Minibinder mutations against a Flavobacteriaceae lipocalin-like protein

The surface covered by the binder was a stretch of β-strands and adjoining loops on a lipocalin-like domain-containing protein from Flavobacteriaceae. It mixed hydrophobic side chains with threonines, asparagines and lysines, and the 76-residue minibinder met it with helices 1 and 3.

Target sequence: MILSFISCSEKIVGEWNVHKYQITKPGVENITLTNIGTMTFKSNHKGEKNLDYTVLGMQKKDNVSFTWKLTENYITIDSENSDFAKTWIILENKNSSQIWKSTNGENEVQTLELSK

Starting binder: DESEEREEYLLLLLIAIANRPRKELAKAEGGERRRVFYAFRGAANEFLRTDSPRVKRVAREFRREFREEVEAAEAQ

This is the structural model for those sequences.
């Protein structure tokens, strides 16, 4: 793998604020969480998360390390015990802004917005 | 743009199909791994009939990744 490919395709490397995490499902009130913590993506395809959020009265803390694989169209996060460990479609991939969507099925859609 | 919204919808459907089998693959053993892959492959192949190059590319990439994952697990 050449270094120029890594630099051009990996705008995700760095520390990001997870400024929005939204869960939508037909027939259920939307859940929108803001500023839940950080995700840091390292150039060796490892990462750290420090997330603290509450969903339906249940507090969740996710400070588990992860690995990631990025293509032009999606990013796959691999982590133990994490709501974020799955494949996300990339809708926006800019130096200071990321917008991703995913689903676990059952018409439940998760939207993730990261900012620097 | 309505074509971008349809493309996003198709990508989310493809993601739903891919996320479920990956969880099943993590727990499956032996021949069950192949059955999970073949069911996913059948569903993913329908997305190759869309007019969206992006949807087709993601579908082919998911098929390849799942095949590689099954083969790696069988080599263990």
């Amino acid at each position: 793998m050449i270094l120029s490919f890594i630099s051009c395709s990996e705008k995700i490397v760095g520390e990001w604020n997870v400024h929005k995490y939204q869960i939508t499902k037909p027939g259920v009130e939307n859940i929108t969480l803001t500023n839940i913590g950080t995700m840091t993506f390292k150039s060796n395809h490892k990462g750290e998360k420090n997330l603290d959020y509450t969903v339906l009265g249940m507090q969740k803390k996710d400070n588990v390390s992860f690995t990631w694989k990025l293509t032009e169209n999606y990013i796959t996060i691999d982590s133990e015990n994490s709501d974020f460990a799955k494949t996300w479609i990339i809708l926006e991939n800019k130096n200071s802004s990321q917008i991703w969507k995913s689903t676990n099925g059952e018409n439940e859609v998760q939207t993730l917005e990261l900012s620097k | 743009d309505e074509s971008e919204e349809r493309e996003e919808y198709l990508l989310l459907l493809l993601i739903a199909i891919a996320n479920r089998p990956r969880k099943e693959l993590a727990k499956a053993e032996g021949g069950e791994r192949r059955r999970v892959f073949y069911a996913f492959r059948g569903a993913a192949n329908e997305f190759l009939r869309t007019d969206s190059p992006r949807v087709k590319r993601v579908a082919r990439e998911f098929r390849r990744e799942f095949r590689e994952e099954v083969e790696a697990a069988e080599a263990q």

Every structure and every gain, loss or tie below was computed, not measured. Each round mutated the parent sequence, the best binder up to that point. Residues belong to the binder unless marked as the target's.

Round 1. Phenylalanine in place of Ile15 greatly reduced predicted binding. The isoleucine, on helix 1, had rested against target Thr87, Ile89 and Thr103. The ring reached target Tyr74 and Trp88 but lost Thr103, suggesting that it was too bulky to sit the same way.

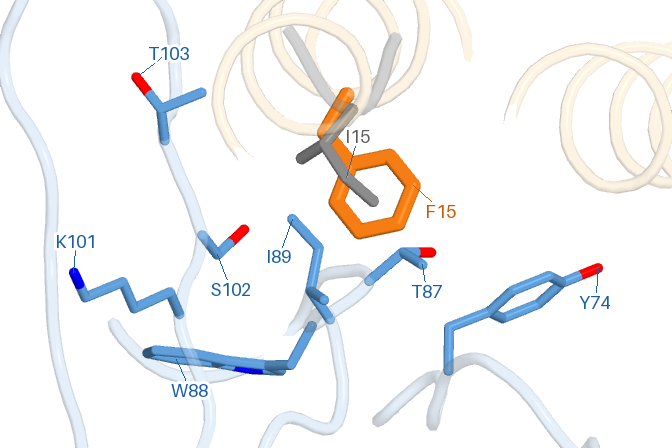
Phenylalanine in place of Ile15 near target Thr87, Ile89 and Thr103, with the old side chain gray, the new one orange and target residues blue. The close-ups each come from a single predicted structure, whose polar contacts are dashed; a bond that most other predictions lack is treated as absent in the text.

Round 2. With glutamine in place of Lys23, predicted binding was essentially unchanged. Neither side chain made lasting contact with the target from this helix 1 position, and the parent was kept.

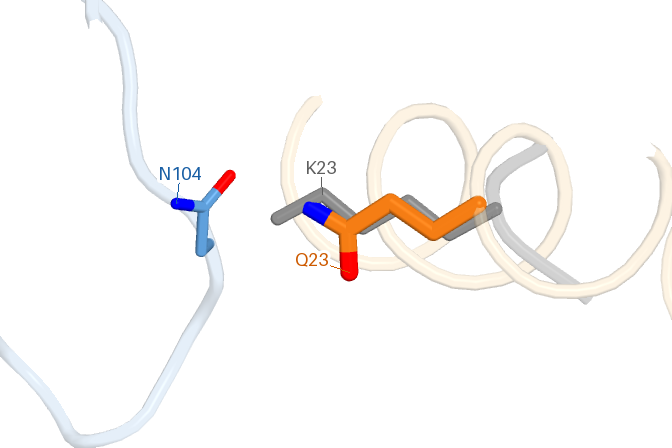
Glutamine in place of Lys23, with target Asn104.

Round 3. Leucine in place of Val58 came out behind in the prediction. The valine, on helix 3, had touched target Asn73 and Tyr74. Leucine kept only Tyr74, and Arg54 lost its hydrogen bond to target Asn73, so the longer side chain probably disturbed the fit against this loop.

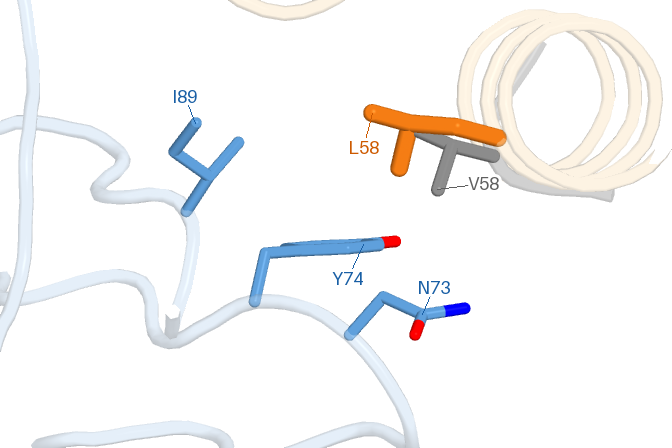
Leucine in place of Val58, with target Asn73, Tyr74 and Ile89.

Round 4. Histidine in place of Leu12, with leucine in place of Glu65, made the modelled interaction much weaker. The binder could no longer be placed reliably. Leu12 had covered target Lys101, Ser102 and Val109, while Glu65 had formed a salt bridge with target Lys69 and a hydrogen bond with target Tyr74. Either loss could have been responsible.

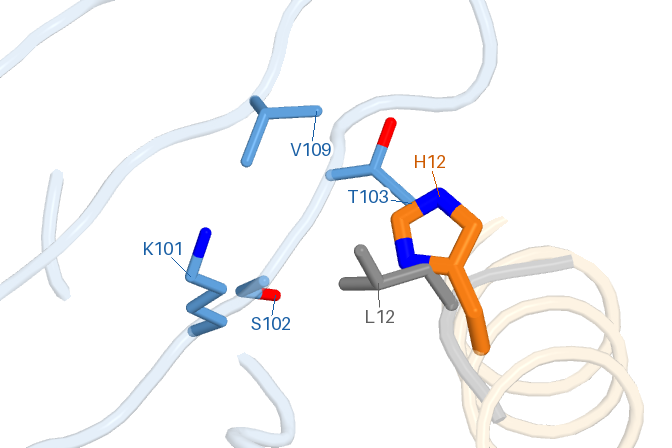
Histidine in place of Leu12, with target Lys101, Ser102 and Val109.

Round 5. Arginine in place of Lys23 and aspartate in place of Glu61 improved predicted binding, and this variant became the parent. Arg23 only grazed target Asn104, and the shorter acid lay against target Tyr74 as before. These small differences did not explain the gain.

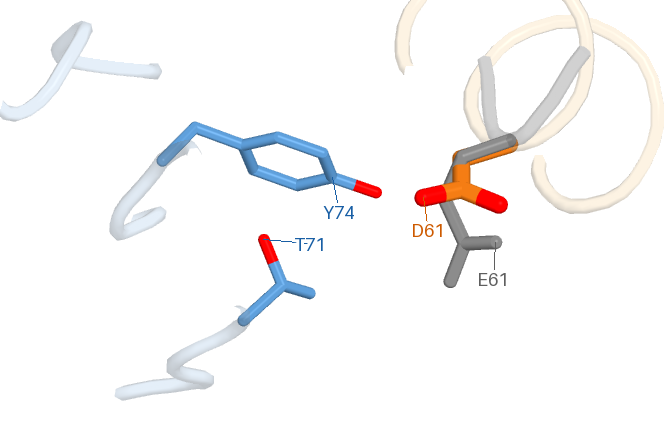
Aspartate in place of Glu61, with target Thr71 and Tyr74.

Round 6. Phenylalanine in place of Glu8, with methionine in place of Asp61, fell far behind in the prediction. No dependable binding arrangement emerged. Glu8 had paired with target Lys101 and Asp61 had bordered target Tyr74; both acids became hydrophobic at once, so their effects could not be separated.

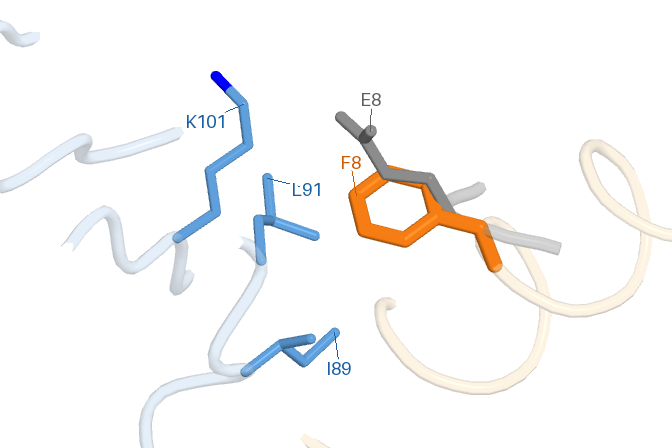
Phenylalanine in place of Glu8, with target Ile89, Leu91 and Lys101.

Round 7. Glutamine in place of Glu8 left the modelled interaction about as strong, and the parent stayed. The amide gave up the salt bridge to target Lys101 and leaned on target Leu91 instead. That charge pair therefore appeared dispensable.

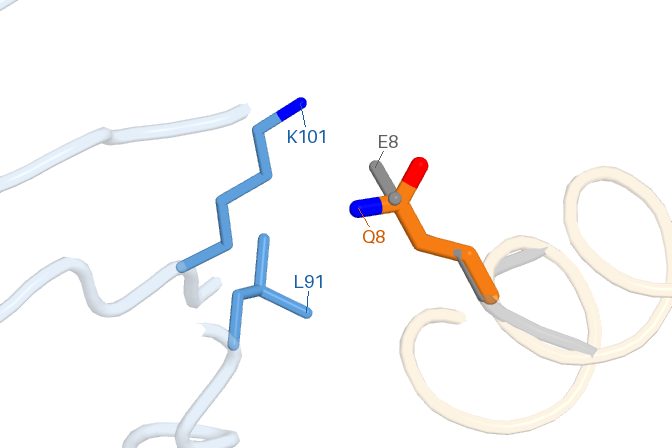
Glutamine in place of Glu8, with target Leu91 and Lys101.

Round 8. Tyrosine in place of Asn19 and leucine in place of Phe62 came out ahead in the prediction, and both were carried forward. Position 19 traded a hydrogen bond to the backbone of target Thr103 for contact with target Lys86 and Asn104. Leu62 kept target Tyr74 but lost Thr87, and Glu65 lost its salt bridge. Broader loop coverage or reduced bulk at 62 may have helped, but neither mutation was tested alone.

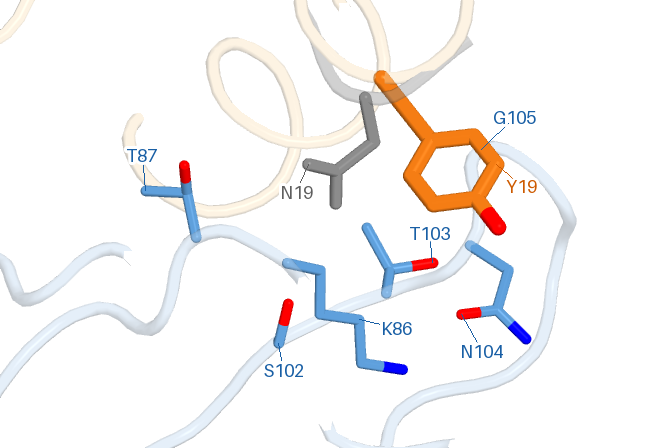
Tyrosine in place of Asn19, with target Lys86, Thr103 and Asn104.

Round 9. Isoleucine in place of Leu11, with glutamine in place of Arg57, sharply reduced predicted binding. Ile11 only brushed target Ile89, where leucine had nestled, and Gln57 lost the arginine's salt bridge to target Glu72. The binder shifted, bringing Tyr9 onto the target's Thr103 loop and breaking the hydrogen bond from Arg22 to target Thr87. Branching close to the backbone may have suited position 11 poorly.

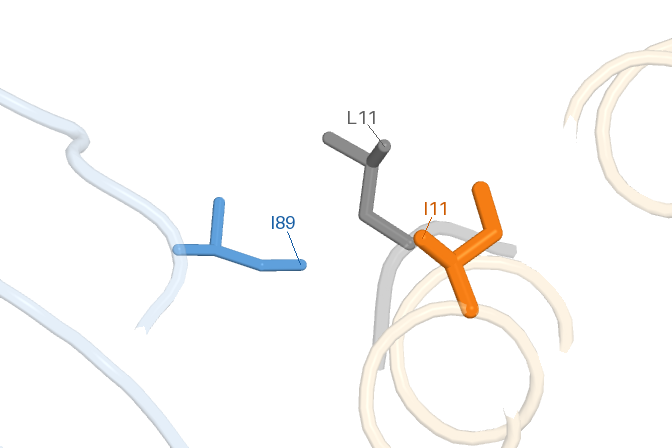
Isoleucine in place of Leu11, with target Ile89.

Round 10. The modelled interaction became much weaker with phenylalanine in place of Arg22 and asparagine in place of Leu62. The binder's position was left uncertain. Phenylalanine could not reproduce the arginine's hydrogen bond to target Thr87, and asparagine put a polar group where leucine had met the ring of target Tyr74; either might have mattered.

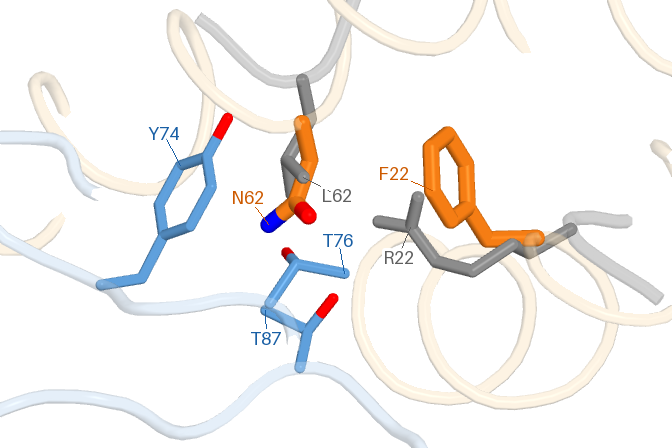
Phenylalanine in place of Arg22 and asparagine in place of Leu62, overlaid on the earlier design's pose, with target Tyr74, Thr76 and Thr87.

Round 11. Threonine in place of Ile15, with methionine in place of Glu65, came out far behind in the prediction. No reliable complex was obtained. Threonine offered less hydrophobic surface to target Ile89, and methionine lacked the carboxylate that had hydrogen-bonded to target Tyr74, leaving the cause ambiguous.

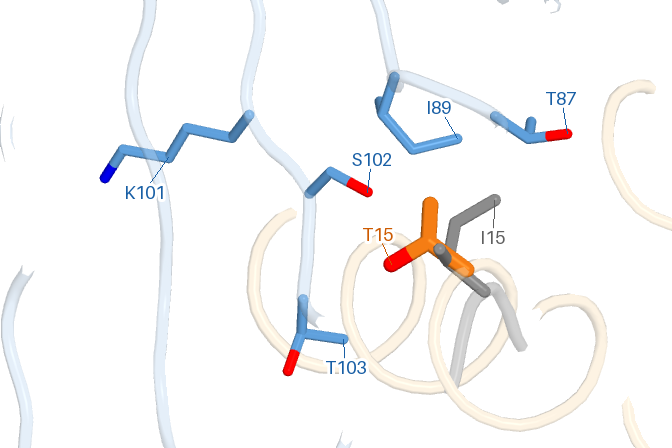
Threonine in place of Ile15, with target Thr87, Ile89 and Thr103.

Round 12. Histidine in place of Leu11 and serine in place of Glu65 greatly reduced predicted binding. The binder again had no well-defined placement. Histidine was plausibly too polar for target Ile89, or serine too short to reach target Lys69 and Tyr74 as glutamate had.

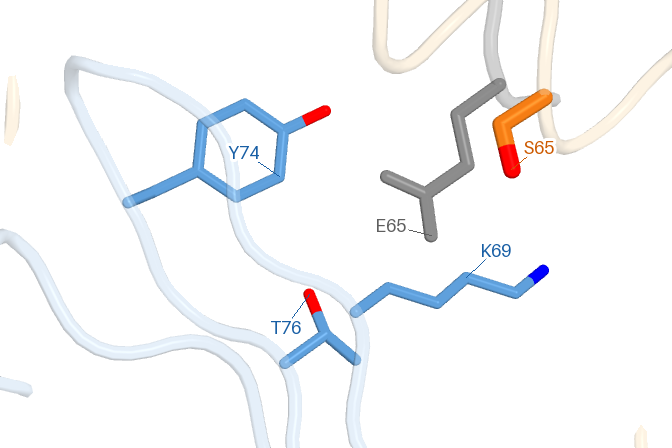
Serine in place of Glu65, with target Lys69, Tyr74 and Thr76.

Round 13. Phenylalanine in place of Arg23, with tyrosine in place of Arg57, weakened the modelled interaction greatly. Position 23 stayed clear of the target, while Tyr57 exchanged the salt bridge with target Glu72 for contact with Asn73. Arg64 also came near target Lys69, a like-charge approach that may have contributed.

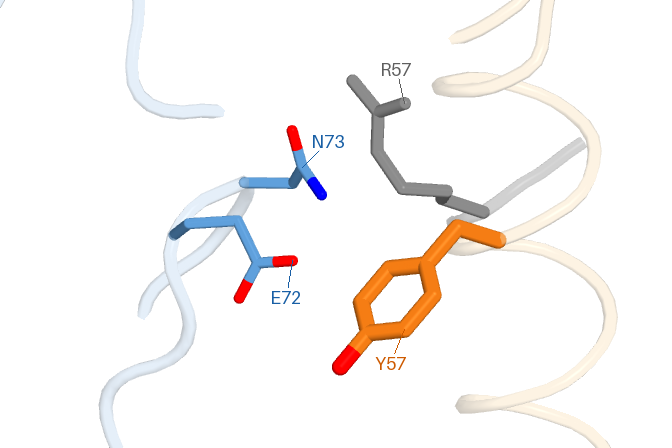
Tyrosine in place of Arg57, with target Glu72 and Asn73.

Round 14. Leucine in place of both Tyr19 and Arg57 finished level in the prediction and was not adopted. Leu19 retained target Asn104 but not Lys86, and Leu57 only skimmed target Asn73. The salt bridge to target Glu72 was gone here too, so its loss alone seemed unlikely to explain rounds 9 and 13.

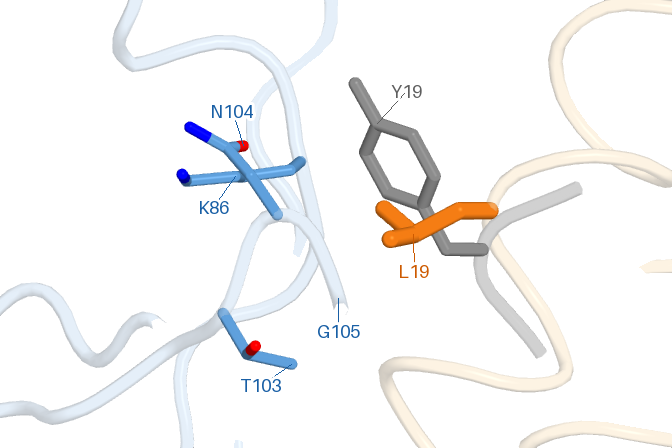
Leucine in place of Tyr19, with target Lys86, Thr103 and Asn104.

Round 15. Leucine in place of Pro21 made the modelled interaction stronger and gave a new parent. Neither residue held a contact with the target, but Leu12 gained target Thr103 and Glu65 settled against target Tyr74. Proline lacks the backbone NH used in helical hydrogen bonding, so removing it may have steadied helix 1.

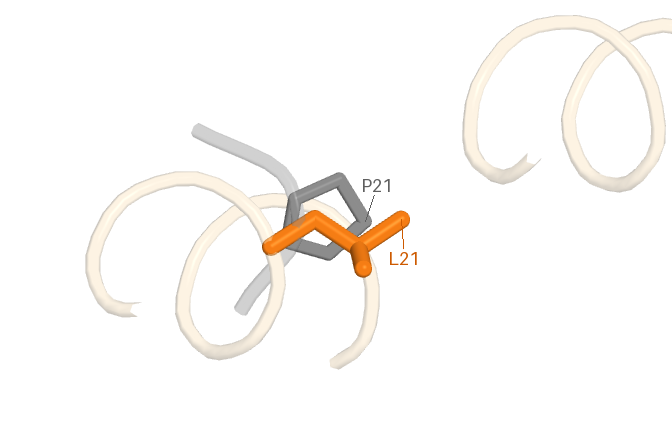
Leucine in place of Pro21, with no target residue close enough to draw.

Round 16. Predicted binding was greatly reduced by aspartate in place of Leu11 together with lysine in place of Arg57. The binder could not be positioned with confidence. Arg57 had only lightly met target Glu72 and Asn73, and lysine preserved its charge, so the likelier cause was an acid facing hydrophobic target Ile89.

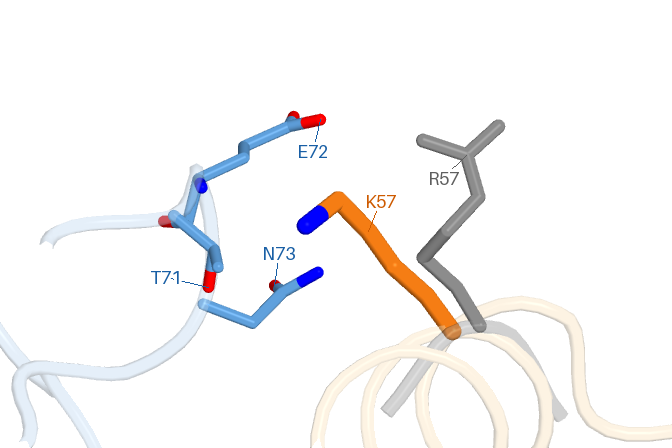
Lysine in place of Arg57, overlaid on the earlier design's pose, with target Thr71, Glu72 and Asn73.

Round 17. Histidine in place of Asp61 and tyrosine in place of Leu62 ended far behind in the prediction. The complex was poorly defined. Both original residues had lain against target Tyr74, with the Asp61 backbone hydrogen-bonded to it, and two adjacent rings may have crowded that site.

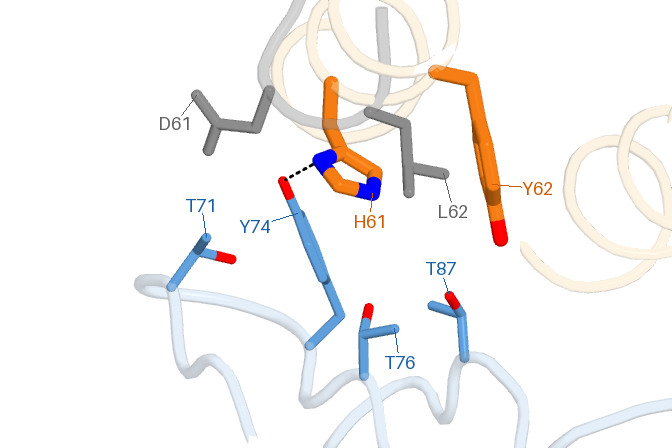
Histidine in place of Asp61 and tyrosine in place of Leu62, with target Thr71, Tyr74, Thr76 and Thr87.

Round 18. Alanine in place of Ile15 reduced predicted binding. The methyl group kept target Ile89 but no longer reached Thr87, Ser102 or Thr103. Taken with round 1, this suggested a site best filled by a medium-sized side chain.

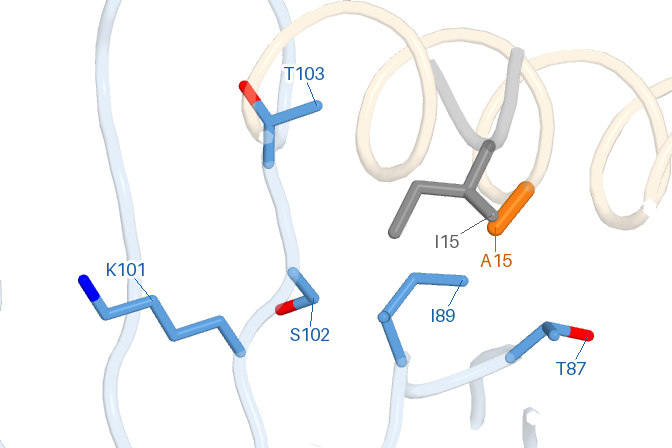
Alanine in place of Ile15, with target Thr87, Ile89, Ser102 and Thr103.

Round 19. Alanine in place of Tyr19, with aspartate in place of Glu65, left predicted binding about the same, and the parent was retained. Ala19 still touched target Asn104 but lost Lys86. Asp65 lost target Thr76, kept the hydrogen bond to target Tyr74 and formed a salt bridge with target Lys69, which Arg64 also approached. Barring offsetting effects, neither the ring nor the longer acid seemed essential.

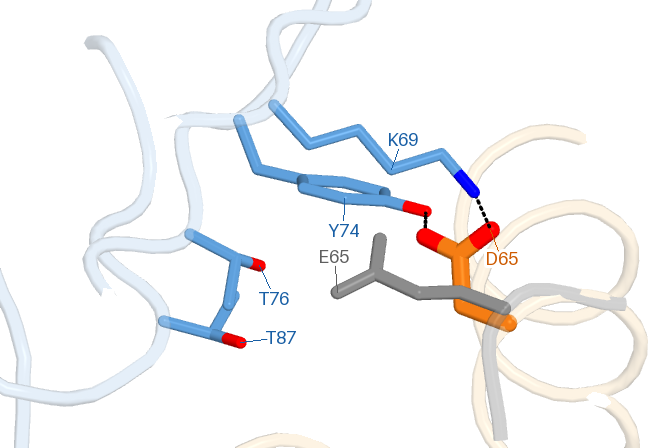
Aspartate in place of Glu65, with target Lys69, Tyr74 and Thr76.

The best design was the round 15 parent, carrying Tyr19, Leu21, Arg23, Asp61 and Leu62. It came out far ahead of the start in the prediction, with a confidently modelled interface.

Final binder: DESEEREEYLLLLLIAIAYRLRRELAKAEGGERRRVFYAFRGAANEFLRTDSPRVKRVARDLRREFREEVEAAEAQ

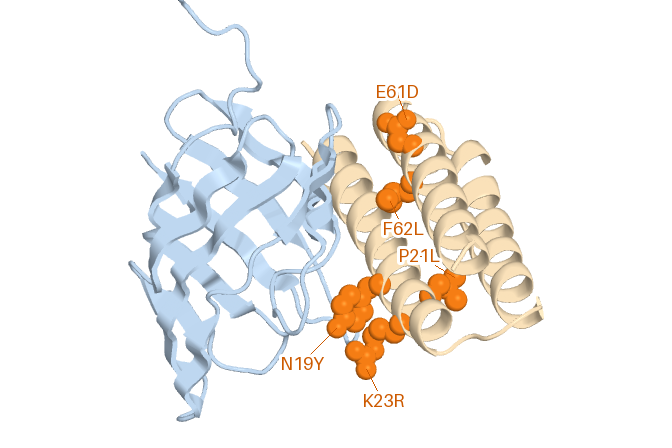
The final complex, with the target pale blue, the binder pale orange and side chains differing from the start as orange spheres.

On helix 1, the predictions favored aliphatic side chains at Leu11, Leu12 and Ile15, covering target Ile89 and the stretch from Lys101 to Thr103. The evidence was clearest at 15, where both larger and smaller residues lost ground; 11 and 12 were changed only in pairs. Leucine was preferred to proline at 21, and the best design kept Arg22 hydrogen-bonded to target Thr87. Positions 8, 19, 23 and 57 each tolerated some variation.

On helix 3, the predictions favored a close fit around target Asn73 and Tyr74: hydrogen bonding from Arg54, which was never mutated, a compact valine at 58, aspartate at 61, leucine at 62 and an acid at 65. They argued against extra bulk at 15 or 58 and, less directly, against polar residues at 11, 12 or 15 and removing the carboxylate at 65.